Changing a minibinder against a Tilletia SXP/RAL-2 family protein

The starting design is a 91-residue minibinder that lays its fourth helix along a largely helical target, the SXP/RAL-2 family Ani s 5-like cation-binding domain-containing protein from Tilletia. Early in that helix, binder Ile65 and Phe69 rest on target Leu53 and Ile56, respectively. In the middle, binder Met76 and Asn79 hydrogen-bond to target Gln63. At the far end, binder residues 83 to 91 meet a mostly nonpolar patch that includes target Phe70, Val74, Phe100 and Leu111. All structures and outcomes here are computed predictions, not measurements.

Target: MFYPRLLQILPFLVLSAMANSAPLPNPSCPSCPTLSPPSVLQTRAGPDPERFLPEIQSWTEEQAKAYHAFTSAVEEQKRLFGFQHVSQLDRLPTADRERFQQLKSVADQALQNMNQAQKKAEHFAHQYRLEQIWAAHVAADEQRVAFYQRL

Starting design: SEEEKKELIKKMEKILEDVKKGKFDKEKLKEIMELSSFDIPEIRDIVKKIFKVLKKQAKDKQGKIDALFLKNYFGMKWNVKYAKKIYKELY

Predicted structure:
């Protein structure tokens, strides 16, 4: 038994991200879509989903940058200390322990930066996805379907 | 292993060629995600090319937006999943 359980990465856990209480548009924001049902009545002249793509691209680039910082720190750690788990640090000389902790601190910060960039990108991706779903359902003659697709 | 790495890269390059020919479906996306679980820079570069091709092949404005959304959102979710897996294994 080699791979089936290790491949329980289900990258489409994106569906569960839809169920997250992602930030909703603020009704007081002049340029944000409203959450009220009447806002769908303006959809023929409504927001262009393309307006969110620059923000999504920017934050995914920031996330990719943080990802590379994370992997670089991990690769340097593996190069210097092999595949040591953090629980094994007490076996190292003090100078090596300090260097390991410095690299772990870089990895910790990079993972934090990845999570922050992801939250920002998810906000705009959620807005894009809502508008994509809405545009498809307007073409299907059932405007109330858009309210049904809301989480 | 270096041999397994080269095989995985070749598989992803074949997927890119299939996508250039217009052969993209849920099974191809699933393969992309499985191969992308490995930390191989060449595979990530090929995945970016795949989504660029999907954007160019889109028949209308909405299709282009969908391709770009999938590229960015999928890549981002993949990065976090992989980083968290490595973090758990080491820390």

Each trial alters the running best, initially the starting design. Changed residues belong to the binder and lie in its fourth helix unless placed elsewhere. Changes come in groups, so none can be judged alone.

Trial 1. With phenylalanine in place of Lys77, glutamine in place of Tyr82 and leucine in place of Tyr87, the bottom line is much improved predicted binding. The pose shifts. Leu87 keeps target Phe70 and Leu111 but gives up the hydrogen bond to target Asp108, while Gln82 still lies against target Tyr67. Position 77 loses its salt bridge to target Glu122, and binder Gln62 gains a hydrogen bond to target Gln132. Leucine may suit the nonpolar patch better than the bulkier tyrosine. All three changes carry forward.

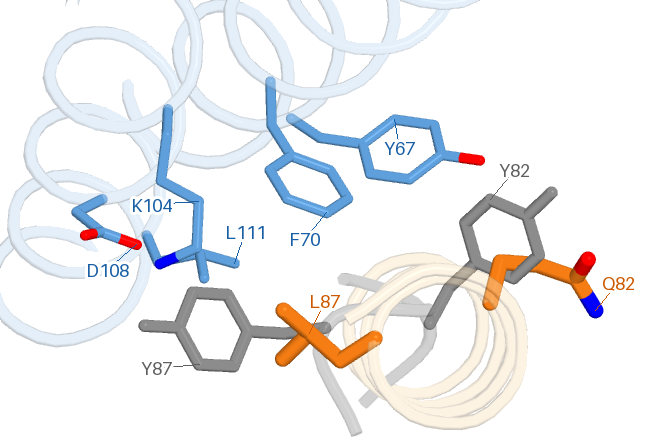
Leucine in place of Tyr87 and glutamine in place of Tyr82 near target Tyr67, Phe70 and Leu111, with old side chains gray, new ones orange and target residues blue. The close-ups each come from a single predicted structure, whose polar contacts are dashed; the description keeps to bonds found in a majority of the models.

Trial 2. Glutamate in place of Asp66, with tyrosine in place of both Gln82 and Leu87, amounts to a predicted loser for binding. In a shifted pose, Glu66 forms a salt bridge with target Arg5, and Tyr87 hydrogen-bonds to target Lys104 and Asp108. These additions do not explain the decline, though polar groups must shed water to pair and may gain little overall.

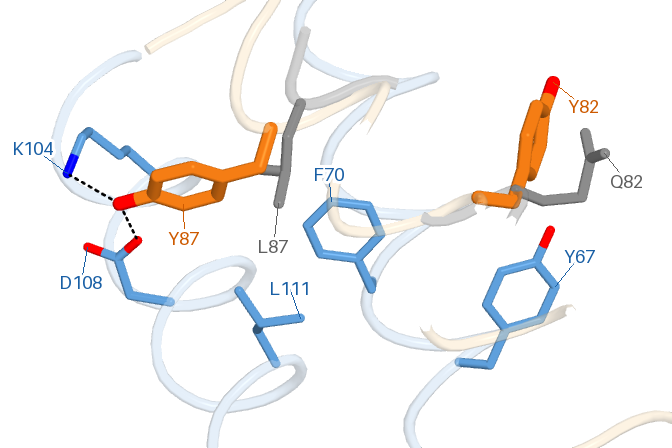
Tyrosine in place of Leu87 and Gln82, near target Tyr67, Phe70, Lys104 and Asp108.

Trial 3. The variant with leucine in place of Gln62, valine in place of Leu87 and asparagine in place of Glu89 is predicted to perform far worse than the running best. Leu62 cannot keep the hydrogen bonds to target Tyr128 and Gln132, and the shorter Val87 no longer reaches target Leu111. Position 89 stays marginal. As the pose moves, binder Lys61 also loses its salt bridge to target Glu50, so both ends of the helix seem to loosen.

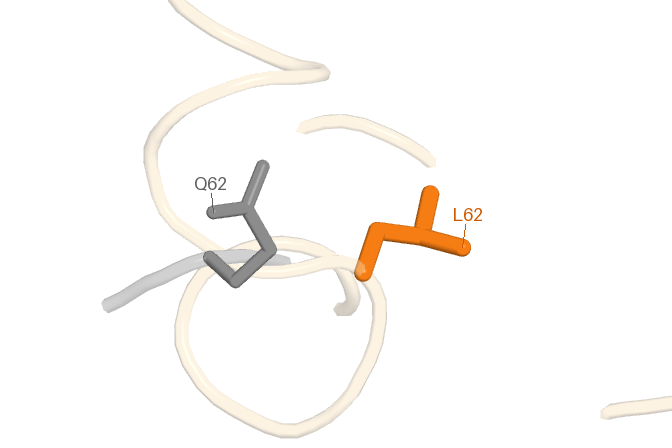
Leucine in place of Gln62, the old binder overlaid on the new pose, with no target residue near enough to draw.

Trial 4. For proline in place of Lys26 in the second helix, tyrosine in place of Asp66 and leucine in place of Ile86, predicted affinity is lower. Position 26 lets go of target Pro11, Tyr66 reaches target Ala17, and Leu86 trades target Val74 for Thr71. The binder shifts, breaking its Gln62 hydrogen bonds, perhaps to accommodate the large ring at 66.

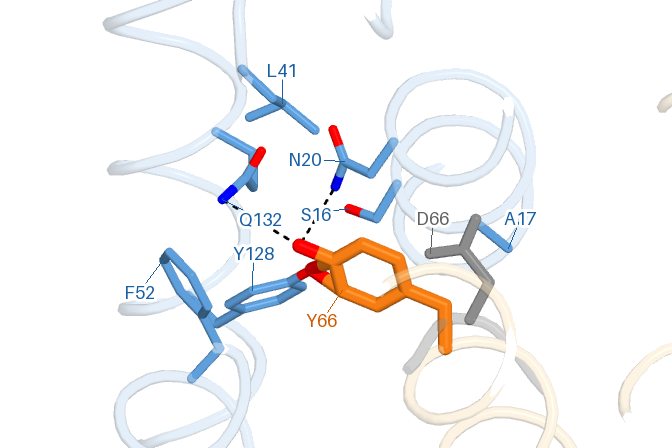
Tyrosine in place of Asp66, the old binder overlaid on the new pose, near target Ala17, Tyr128 and Gln132.

Trial 5. There is reason to expect that leucine in place of Gln62, tyrosine in place of Leu70 and lysine in place of Tyr91, the terminal loop residue, make binding much weaker. No reliable pose emerges. Leu70 only grazed the target, but Gln62 supplied hydrogen bonds, and Tyr91 lay against target Val74 and Lys104 while hydrogen-bonding to target Gln77. Lysine there could be repelled by target Lys104.

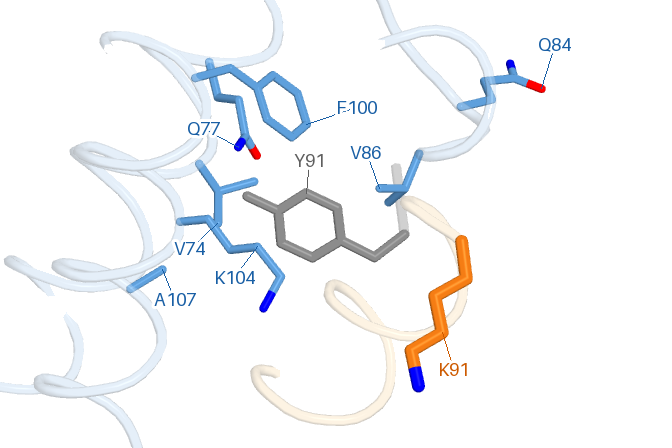
Lysine in place of Tyr91, near target Val74, Gln77 and Lys104.

Trial 6. Carrying phenylalanine in place of Met33 in the second helix, leucine in place of Gln82 and phenylalanine in place of Ile86, the modelled complex appears far less stable, with no trustworthy placement. Met33 had no lasting contact, and Gln82 leaned on target Tyr67. Ile86 fitted against target Phe70 and Val74, where a ring may be too large.

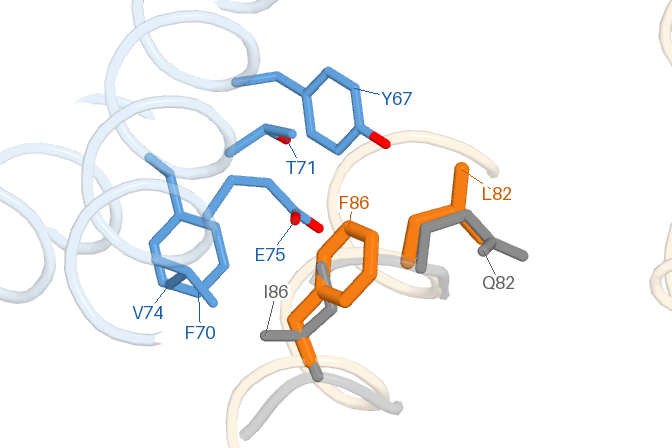
Phenylalanine in place of Ile86 and leucine in place of Gln82, near target Tyr67, Phe70 and Val74.

Trial 7. With valine in place of both Leu70 and Gln82, and aspartate in place of Tyr91, the upshot is much poorer predicted binding. The pose is unresolved. Valine is a relatively poor helix former, and aspartate puts a short, charged group where a ring covered target Val74; either could contribute.

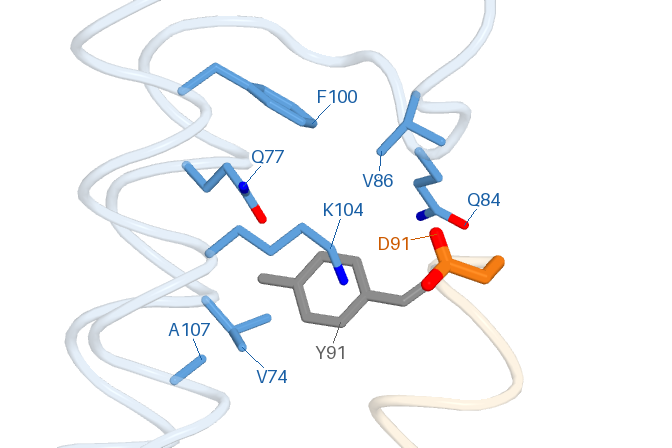
Aspartate in place of Tyr91, near target Val74, Gln77 and Phe100.

Trial 8. Phenylalanine in place of both Tyr73 and Tyr91, with serine in place of Gln82, counts as a heavy predicted loser. The binder finds no convincing position. Tyr73 had touched target Phe12. Both rings remain, but position 91 loses the hydroxyl suited to bonding with target Gln77, and serine may be too short to reach target Tyr67.

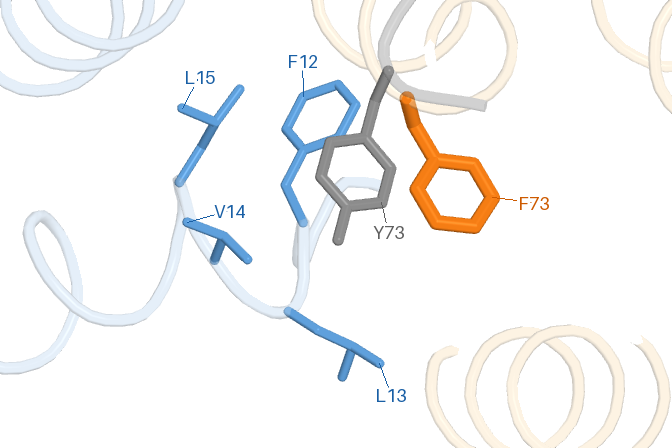
Phenylalanine in place of Tyr73, overlaid on the earlier pose, near target Phe12 and Val14.

Trial 9. The variant with proline in place of both loop residue Phe24 and Leu90, and phenylalanine in place of Leu87, is expected to perform far worse. Its pose is uncertain. Phe24 had no persistent contact, while Leu90 touched target Gln84. Proline lacks the backbone NH that a helix needs, and Phe87 may crowd target Phe70 and Leu111.

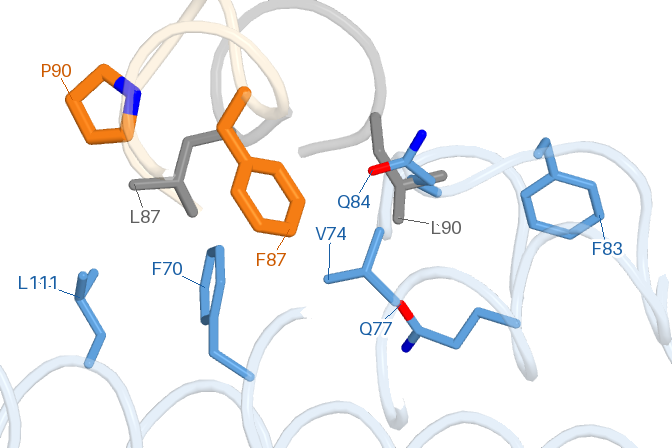
Phenylalanine in place of Leu87 and proline in place of Leu90, near target Phe70, Gln84 and Leu111.

Trial 10. For glutamate in place of Lys61, methionine in place of Leu68 and leucine in place of Asn79, predicted affinity is far lower, and no dependable pose is found. Leu68 merely brushed target Gln57. The likelier causes are polar: Glu61 brings a like charge to target Glu50, and Leu79 cannot reproduce the side-chain hydrogen bond to target Gln63.

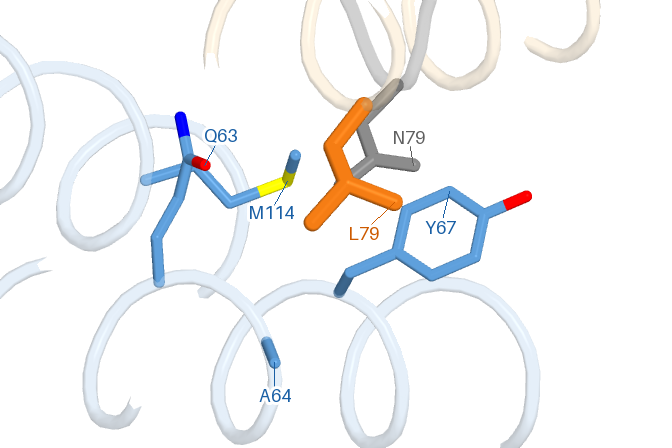
Leucine in place of Asn79, near target Gln63 and Tyr67.

Trial 11. Asparagine in place of Asp66 and leucine in place of Lys81 can be expected to make binding stronger. The contacts do not show why. Position 66 goes from grazing target Arg5 and Ile9 to grazing target Tyr128, position 81 stays out of steady contact, and the shifted pose costs binder Asn72 a hydrogen bond to target Gln57. Both changes join the running best.

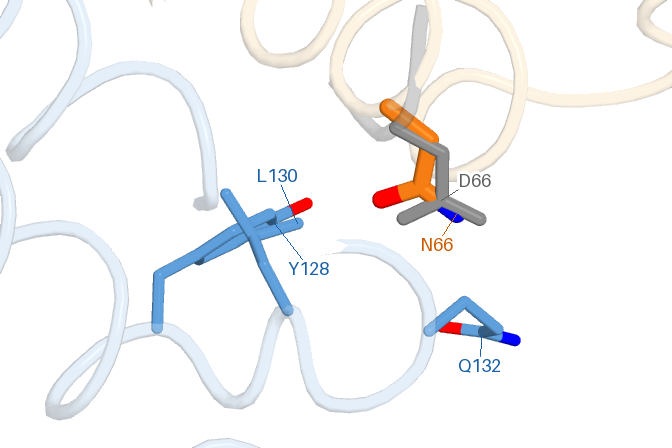
Asparagine in place of Asp66, the old binder overlaid on the new pose, near target Tyr128 and Gln132.

Trial 12. Carrying glutamate in place of Ala83, phenylalanine in place of Leu90 and proline in place of Tyr91, the predicted complex appears far less stable and lacks a credible pose. Leu90 had rested on target Val74 and His85. Glu83 would press a charge against target Phe70, and Pro91 removes the ring that touched target Val86, Phe100 and Lys104.

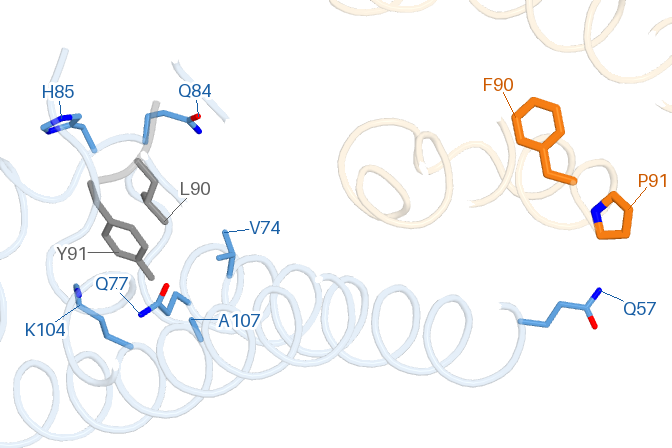
Proline in place of Tyr91 and phenylalanine in place of Leu90, overlaid on the earlier pose, near target Val74, Gln77 and His85.

Trial 13. With serine in place of Met33 in the second helix, isoleucine in place of Lys84 and methionine in place of Ile86, the result is much poorer predicted binding. Placement is unreliable. Of the original residues, only Ile86 steadily touched the target, and flexible methionine may match target Phe70 and Val74 less well. Serine could also weaken the binder's fold.

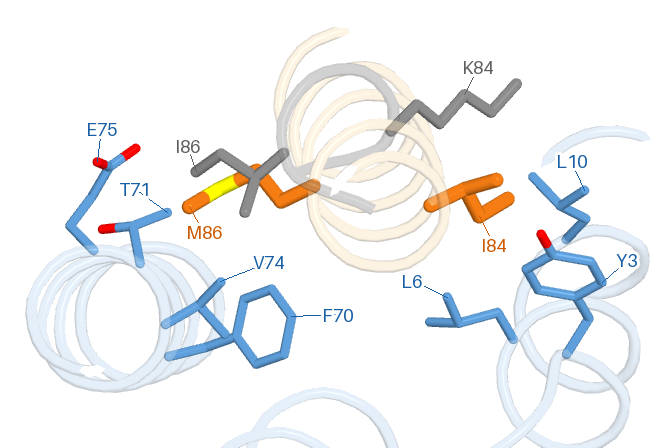
Methionine in place of Ile86 and isoleucine in place of Lys84, near target Leu10, Phe70 and Val74.

Trial 14. Proline in place of Met33 in the second helix, methionine in place of Gln62 and phenylalanine in place of Met76 make a heavy predicted loser, without a settled pose. Proline may kink its helix, and Met62 forfeits the hydrogen bond to target Tyr128. Met76 nestled among target Thr60, Gln63, Gln118 and Ala121, where a rigid ring may not fit.

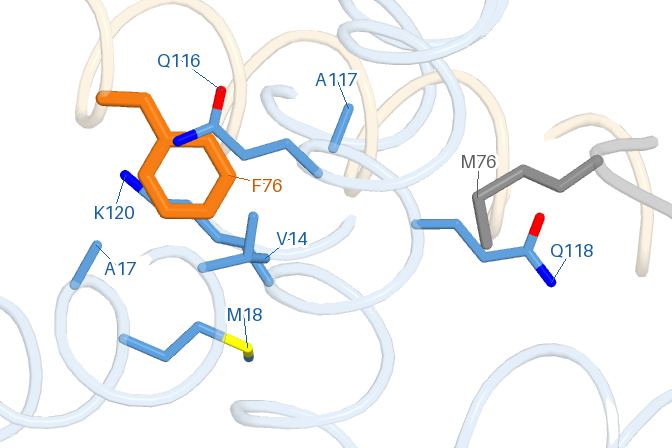
Phenylalanine in place of Met76, overlaid on the earlier pose, near target Met18, Ala117 and Gln118.

Trial 15. The variant with lysine in place of Phe69 and methionine in place of Ile86 is predicted to perform far worse. No secure pose results. Phe69 sat against target Leu53, Ile56 and Tyr128, an oily site where a charge is probably costly, and the fit at 86 is again altered.

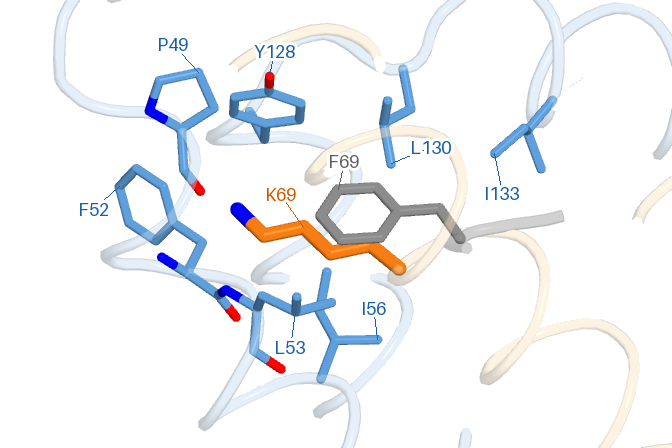
Lysine in place of Phe69, overlaid on the earlier pose, near target Leu53, Ile56 and Tyr128.

Trial 16. For tyrosine in place of Phe69, glycine in place of Asn79 and valine in place of Tyr91, computed affinity is far lower and the pose is doubtful. Tyr69 may bury an unpaired hydroxyl. Glycine tends to loosen a helix, and the side chains that bonded to target Gln63 and Gln77 are both gone.

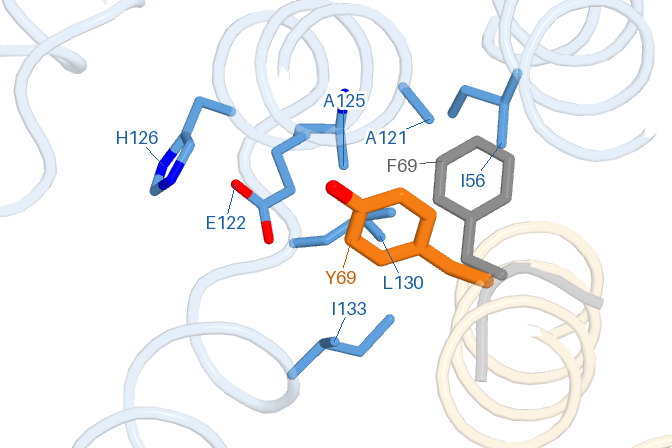
Tyrosine in place of Phe69, overlaid on the earlier pose, near target Ile56, Ala121 and Ala125.

Trial 17. There is reason to expect that alanine in place of Met76 and valine in place of Leu87 make binding much weaker. Ala76 keeps the backbone hydrogen bond to target Gln63 but none of methionine's packing, and Val87 again falls short of target Leu111. The pose shifts, and binder Phe69 leaves target Leu53. Both smaller side chains apparently leave space unfilled.

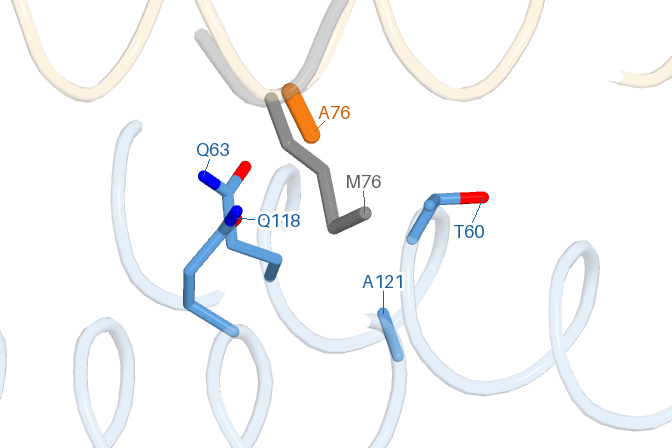
Alanine in place of Met76, near target Thr60, Gln63, Gln118 and Ala121.

Trial 18. Carrying leucine in place of Asn72, glutamine in place of Val80 and phenylalanine in place of Leu90, the modelled complex appears more stable. In the shifted pose, Leu72 keeps target Thr60 and trades target Ile56 for Gln57. Where valine only skimmed the surface, Gln80 lies on target Met114 and hydrogen-bonds to target Asn115 and Gln118. Phe90 retains its backbone bond to target Val86 and spreads across target Val74, Gln77, Lys78, Phe83, Gln84 and Phe100, although binder Tyr91 loses touch with target Val86 and Phe100. This suggests that trial 12 suffered from the changes accompanying Phe90. All three changes are kept.

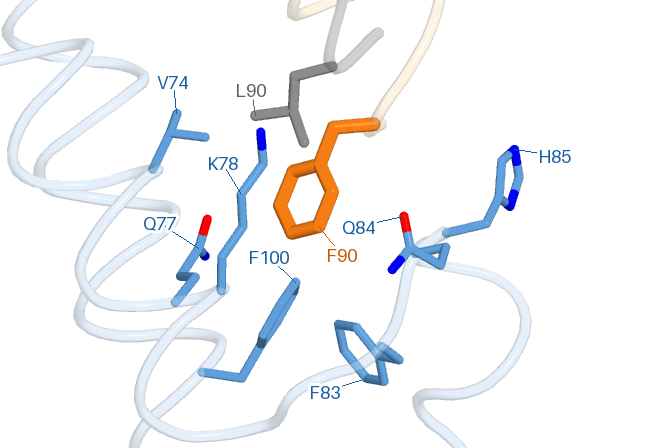
Phenylalanine in place of Leu90, near target Val74, Gln77, Phe83 and Phe100.

The best design combines trials 1, 11 and 18. It is predicted to bind far better than the start, with a confidently modelled interface.

Final design: SEEEKKELIKKMEKILEDVKKGKFDKEKLKEIMELSSFDIPEIRDIVKKIFKVLKKQAKDKQGKINALFLKLYFGMFWNQLQAKKILKEFY

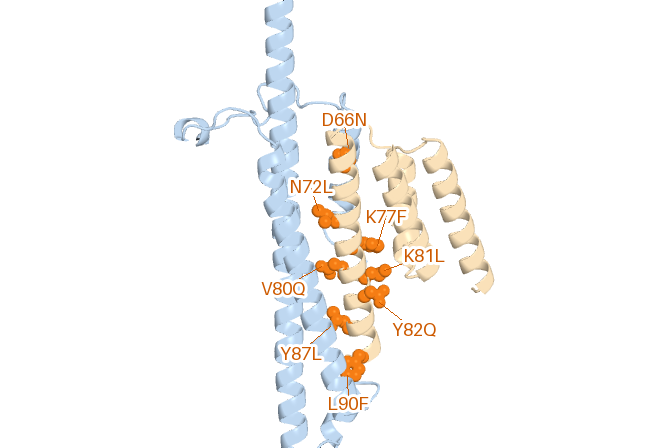
The whole final complex, with the target pale blue, the binder pale orange and side chains that differ from the start as orange spheres.

The predictions favor a long helix with closely fitted nonpolar side chains: Phe69 on target Leu53 and Ile56, flexible Met76 by target Ala121, small Ala83 and branched Ile86 on target Phe70, Leu87 reaching target Leu111, and aromatic Phe90 by target Phe83 and Phe100. They also favor polar partners along the way: binder Lys61 for target Glu50, Gln62 for target Tyr128 and Gln132, Asn79 for target Gln63, Gln80 for target Asn115 and Gln118, and Tyr91 for target Gln77. With the caution that every change was tried in company, they disfavor charges on the nonpolar patches, proline or glycine within helices, smaller side chains at binder positions 76 and 87, rings at 76, 86 and 87, and replacement of Gln62 or Tyr91.